# Designing a nanobody against the repressor LacR

The target was the lactose PTS family porter repressor LacR from Centipeda periodontii.

Target sequence: MYQQASLTYGKGIINLTRFAFPLFRQFVIIRCDEPIGNDIQSLKLIFFNGQGIWISGNVNDEKWFSSEFLFLLRKIYRILKQNRQFRSENCIPLLYYDPEGICVNSFIDEEATLWTLYNASKSRKYKVFSFSKPMDVYDVWSDKIIGEGIKQVKISIDAGEVTCLKLQGEE

Starting nanobody, numbered sequentially rather than by an antibody scheme: QVQLQESGGGLVQPGGSLRLSCAASGSVSNILGMGWYRQAPGKQREPVAISVRRIGPIYAEPVKGRFTISRDNAQNKVYLQMNSLKPEDTAVYYCWLKRSRSGGGSWGQGTQVTVSS

Predicted complex (target, then binder):
């Protein structure tokens, strides 16, 4: 089943339908022929929820989109496409929830666990996450290895920003 | 498909302890995560403690250091040991279980925890 979702989330940060029906992949449509504005925050929330993005028409037209919006759109689109965990039915909304700080969604397949992280506050925040078993941690957003076989990871996220971690561990 | 039954809720004084239990029955193979959420009156349901395969337990900040989640895989049970309880912990506590290929997971019916003097 195909379902088109709005760019706006009202008062919440979670698209409950996306997590309740993960096999029916939702796509947000980005169209260059409509004035959707440069809504950077909605784009970050689409990524945080692991939603699909369908690009319609020529999004390279600078009349409709800022360079910042296009850069973020291309980055998010690539990450969503390249990481198969976003297509898994095994997802957990708000695995970690701090309404004045960092929130985490989880997407899990046989290869890895993917975390999307969002700072819901108005200031830079950080959080240390501990693991019960050693994990290899890769920062998908920065394309950097954070550590191999580590039992803790410290994450710092600027206000209103997102990031993404890929976690792999021994069985 | 999966049935979840909570127990162990009740009335307790601040500083007290409770242990919640959740028994899972039915098709309980391939568990990806089990844990506890809570909902206070007028608020959204929020995670408390979730045990995720390969990663282990993750605790919400307000309960870290006070609550401990544990699992009995042989009996398909999950427990929440709640120590140093505060009035802010008053809520209905819901057991949650997510199996591979189970959509959004399964919820229990909830057990009331009330912390008051």

All structures and outcomes described here were predicted by computation and have not been verified by measurement.

## CDR3 and the target's E89–I92 loop

Taken as a whole, the W96V/R101Y variant was predicted to bind far less tightly than the starting design, which served as the reference. In the original CDR3, W96 lay against target I92, and the backbone of R101 hydrogen-bonded to target E89 and N90. The variant could not be placed reliably on the target, so neither replacement could be singled out, and both were dropped.

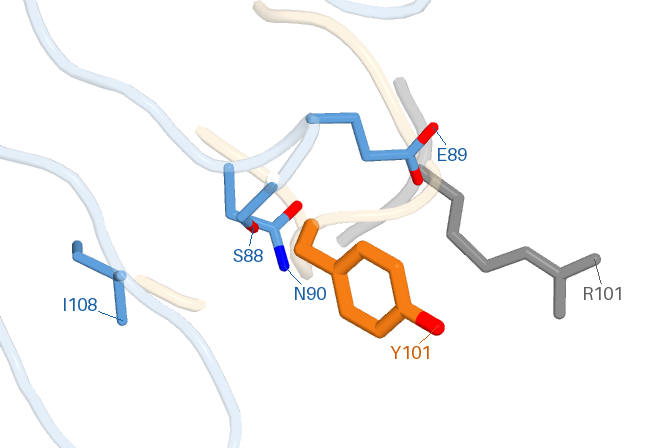
R101Y, laid onto the earlier pose near target E89, N90 and I108, with the old side chain gray, the new one orange and target residues blue. Throughout, dashed lines are the polar contacts of just the one model drawn; only those that persist from model to model count as bonds in the text.

The CDR3 replacement G103R raised predicted affinity and gave a new reference. Glycine had grazed target P22 and E89, and arginine only grazed A20. In the binder's framework, however, Q44 gained packing against target Y9 and a hydrogen bond to the G10 backbone, while the R45 backbone bonded to Y9. These gains may have outweighed the lost packing of binder E46 on target Y97 and binder K98 on target N90.

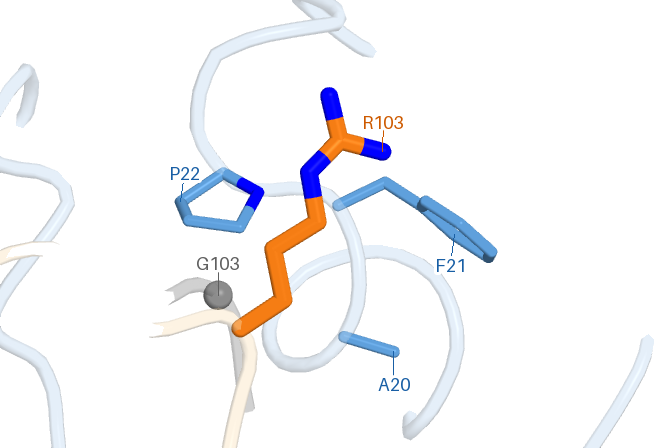
G103R beside target A20, F21 and P22.

## CDR2 and the target's acidic tail

With R54E, modelled binding was greatly diminished. In CDR2, R54 had packed and formed a salt bridge with target E171, and had hydrogen-bonded to the E110 backbone. Glutamate instead paired with target K133 and bonded through its backbone to S132. Binder Y37 and E46 gained contacts with target P93 and Y97, but those with Y9 and G10 vanished. A negative charge probably suited this acidic neighborhood poorly, and R54 was kept.

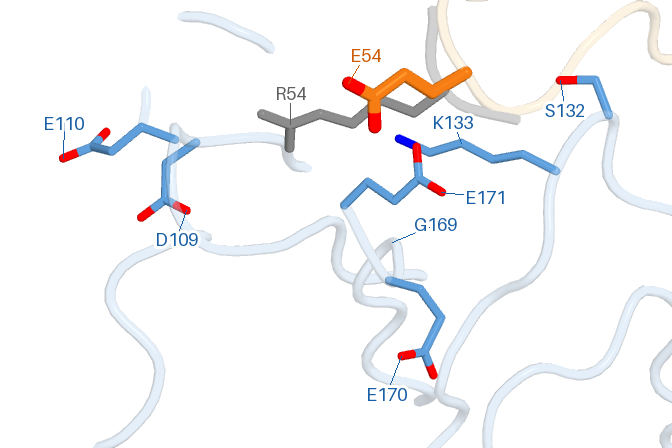
R54E among target E110, S132, K133 and E171.

## Around target N90, L95 and Y96

The Y59L/S100A variant was expected to bind far more weakly than the reference and was set aside. Binder Y59 in CDR2 had only brushed target Y96, as S100 in CDR3 had brushed target N90. No dependable pose emerged, and such light contacts did not explain so large a loss.

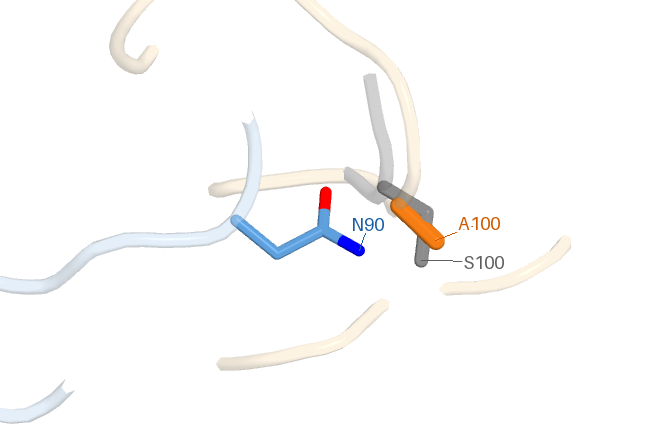
S100A next to target N90.

S29T/R101G increased computed affinity, and both replacements were carried forward. Position 29 in CDR1 had no lasting target contact with either side chain. At position 101, glycine gave up arginine's packing against target E89 but kept the backbone hydrogen bond to N90. Binder R45 lost its bond to target Y9, and binder R53 its packing on target E171. Glycine may have let CDR3 settle with less strain, although its contribution was not separated from that of T29.

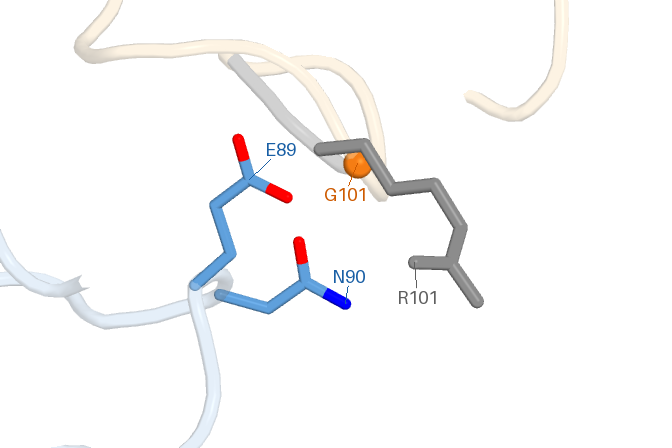
R101G beside target E89 and N90.

In the G101I/R103I variant, predicted binding fell sharply, and the reference stood. The G101 backbone had bonded to target N90, while R103 had lightly touched target E89. The variant had no trustworthy pose. Two branched, hydrophobic side chains may have stiffened the loop or sat poorly beside these polar residues.

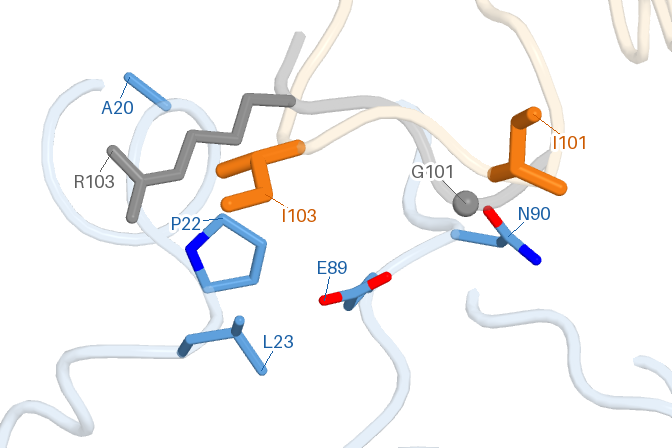
G101I and R103I near target A20, P22, L23, E89 and N90.

Taken alone, S100N was predicted to bind much less tightly than the reference. Binder S100 by now hydrogen-bonded to target N90, and asparagine did so too, so the contacts did not account for the difference. Perhaps the shorter serine made the bond with better geometry. It was retained.

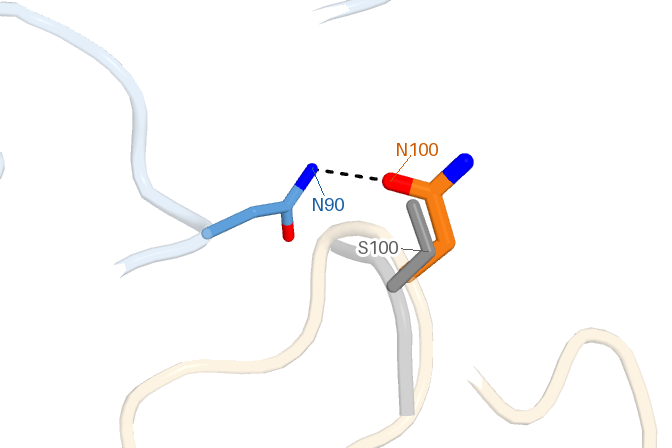
S100N next to target N90.

I50F/S102N lowered modelled affinity greatly and was discarded. I50 in CDR2 had rested on target L95, whereas S102 in CDR3 had only skimmed target E89 and N90. An aromatic ring may have been too bulky beside L95, but with two replacements and no reliable pose this remained a conjecture.

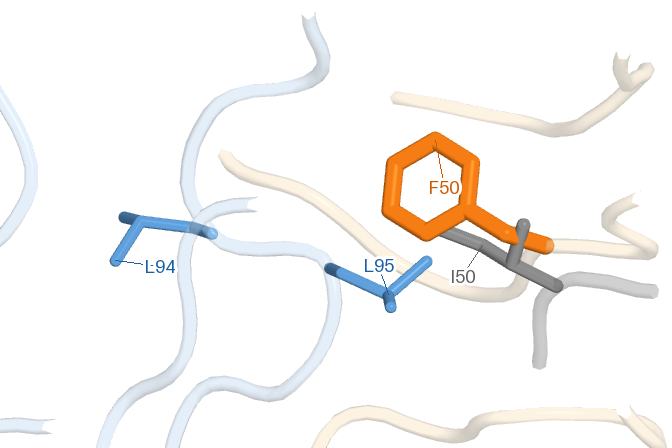
I50F beside target L94 and L95.

With R99G/S100Y, computed binding was much diminished, and the reference was unchanged. Binder position 99 stayed at the fringe of target N90, while tyrosine at position 100 leaned on N90 in place of serine's hydrogen bond. Packing was plausibly a poor substitute at a polar amide, though glycine at 99 could also have loosened the loop.

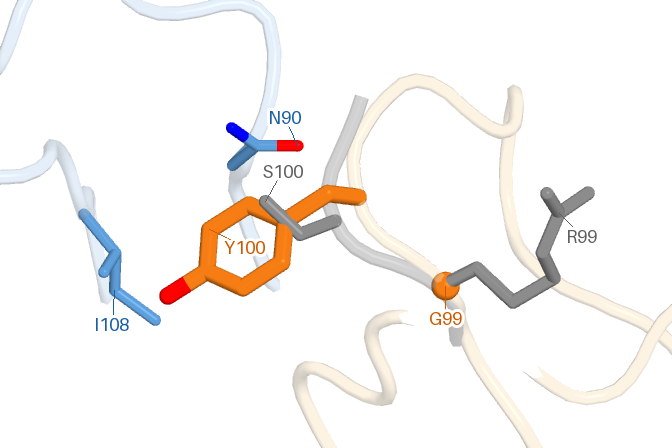
R99G and S100Y near target N90 and I108.

The K98P/G101R variant was expected to bind less tightly and was not kept. Binder K98 had made glancing contact with target E89, N90 and C91, and proline packed against N90. Arginine at 101 reached target L23, without glycine's backbone bond to N90. The whole binder shifted: its L32, Y37 and I50 gained contacts with target D109, P93 and I92, respectively, while its V52 left target L95 and its S100 stopped bonding to N90. The new contacts apparently did not repay those losses.

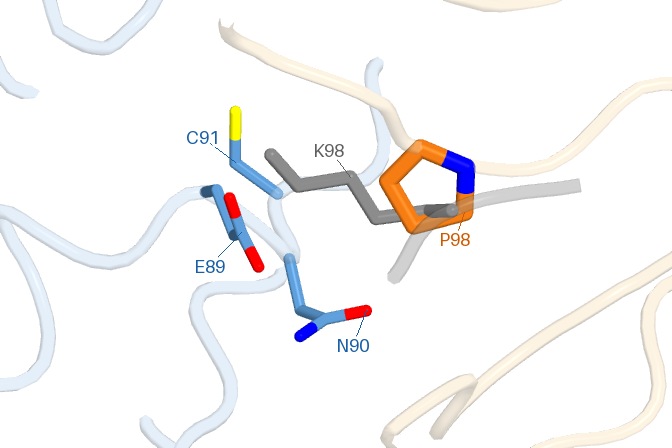
K98P near target E89, N90 and C91, with the old binder laid onto the new pose.

## CDR2 from the L95 strand to E171

T29S/I58V reduced predicted affinity, so T29 and I58 stayed. Binder position 29 again made no steady contact. In CDR2, valine lay against target L95 and Y96 as isoleucine had, but framework E61 no longer packed against Y96. Removing a methyl group may have loosened this patch, although an indirect effect of T29S could not be excluded.

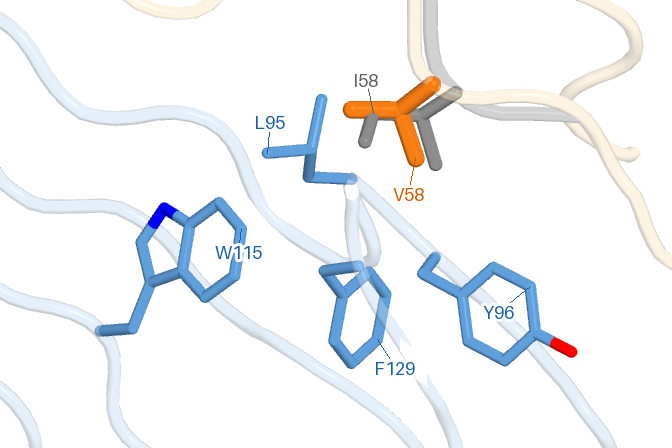
I58V among target L95, Y96, W115 and F129.

With R54F, modelled binding was diminished. In this reference, arginine lay along target E170 and E171, whereas phenylalanine touched only E171. Packing of binder V52 on target L95 and of binder E61 on target Y96 was also lost. Together with R54E, this suggested that the acidic tail preferred a positive side chain, and R54 remained.

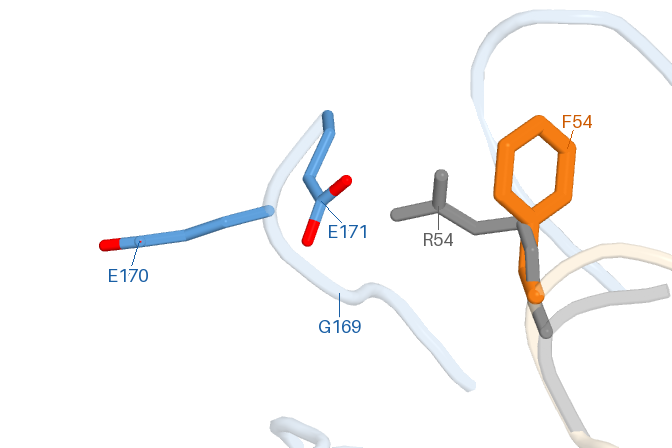
R54F beside target G169, E170 and E171.

## The hydrophobic patch at target I92, L95 and W115

The G33A/S102V variant was predicted to bind more tightly and became the reference. Alanine brought CDR1 position 33 just within reach of target I92, while valine at 102 skimmed target E89 and N90 as serine had. Binder R45 regained its backbone bond to target Y9, and binder I58 now also met target W115. The benefit may therefore have come from better seating of the binder, with neither replacement's share known.

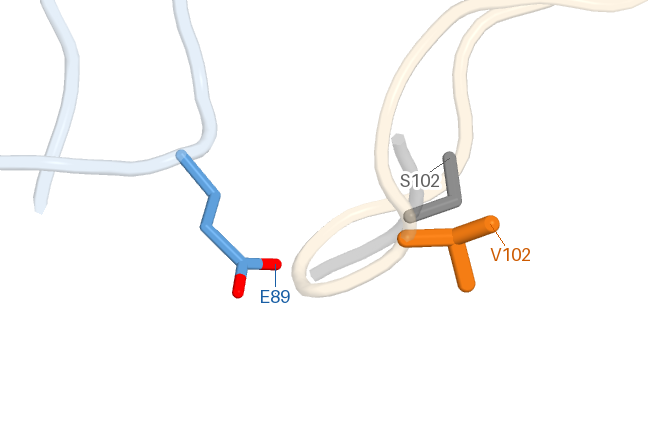
S102V next to target E89.

I58L/S100G cut computed affinity steeply and was rejected. Leucine kept contact with target L95 and Y96 but exchanged W115 for F129, and glycine lost serine's hydrogen bond to target N90. Binder E46 gained packing on target Y97, while Q44 and R45 let go of target Y9 and G10. Either the altered branching or the missing hydroxyl could have been responsible.

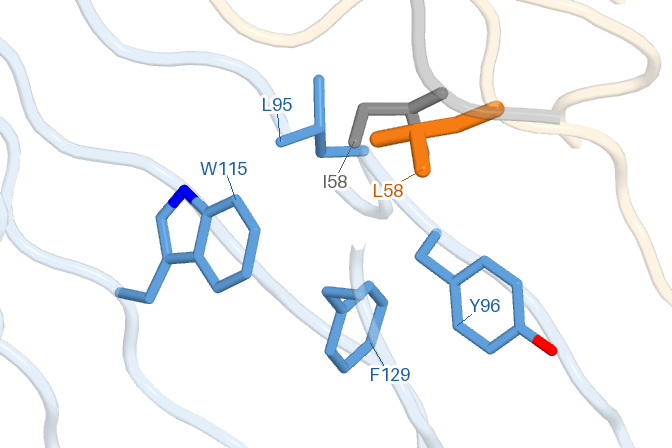
I58L among target L95, Y96, W115 and F129.

In the I50M/R99L variant, predicted binding was far weaker, and the reference held. Methionine still rested on target L95, and leucine at 99, like arginine, scarcely reached target N90. Binder K98 gained packing on N90, but V52 and I58 lost their contacts with target L95 and W115, respectively. The longer methionine may have displaced its CDR2 neighbors, though losing R99 could also have mattered.

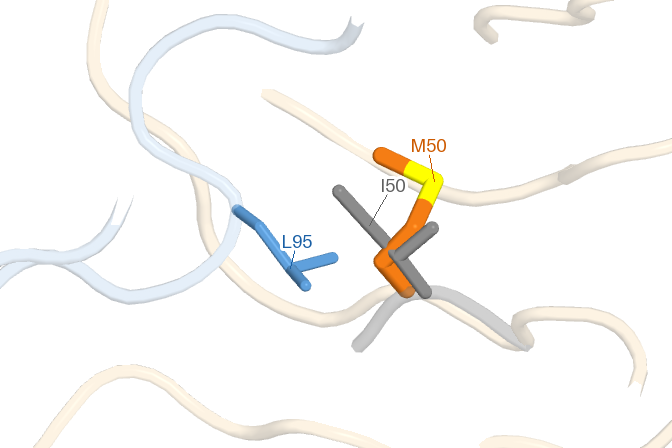
I50M against target L95.

The M34V/I50V variant was expected to bind more tightly than the reference, and both replacements were adopted. Position 34 in CDR1 had no steady target contact before or after, and valine at 50 preserved the packing on target L95. The contacts did not explain the gain. A compact side chain at 50 would fit the pattern of the phenylalanine and methionine variants, but V34 might have acted within the nanobody's fold.

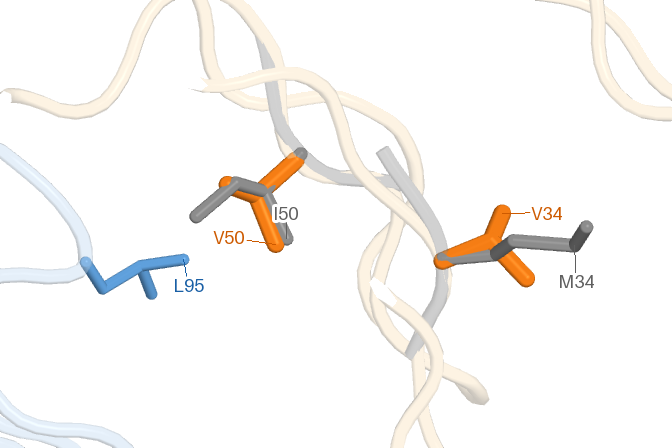
M34V and I50V shown with target L95.

## The interface as a whole

The best design carried S29T/G33A/M34V/I50V/R101G/S102V/G103R and was predicted to bind far better than the starting nanobody.

Final sequence: QVQLQESGGGLVQPGGSLRLSCAASGSVTNILAVGWYRQAPGKQREPVAVSVRRIGPIYAEPVKGRFTISRDNAQNKVYLQMNSLKPEDTAVYYCWLKRSGVRGGSWGQGTQVTVSS

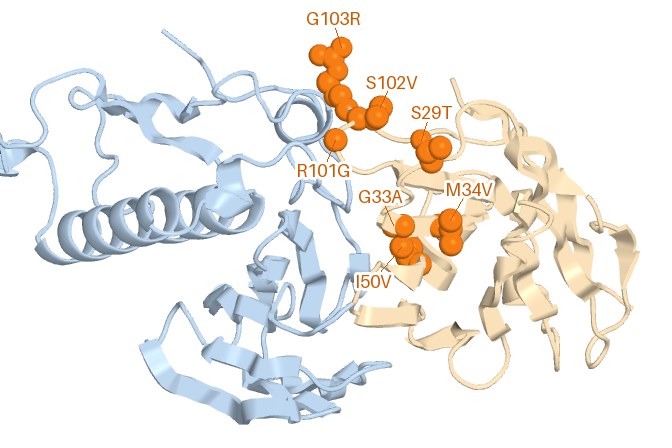
The final complex, with the target pale blue, the binder pale orange and side chains that differ from the start as orange spheres.

The predictions favored a hydrophobic center, with binder V50, V52 and I58 on target L95, I58 extending to Y96 and W115, and binder V52 and W96 on target I92. Nearby, binder I55 packed against target M135 and L167 and paired backbones with S132. Polar contacts flanked this center: binder R54 formed a salt bridge with target E171, binder E61 engaged target Y96 and K127, and binder Q44 and R45 held the target's Y9–G10 loop.

In CDR3, the favored residues were serine at 100 and glycine at 101, both bonded to target N90, and arginine at 103, which finally lay on target A20, F21 and P22. The clearest evidence, from single replacements, supported R54, S100 and R103. The predictions disfavored an acidic or aromatic residue at 54 and every tested alternative to serine at 100. Less certainly, because the replacements came in pairs, they argued against long or bulky side chains at 50 and 101, proline at 98, and giving up I58, W96 or R99.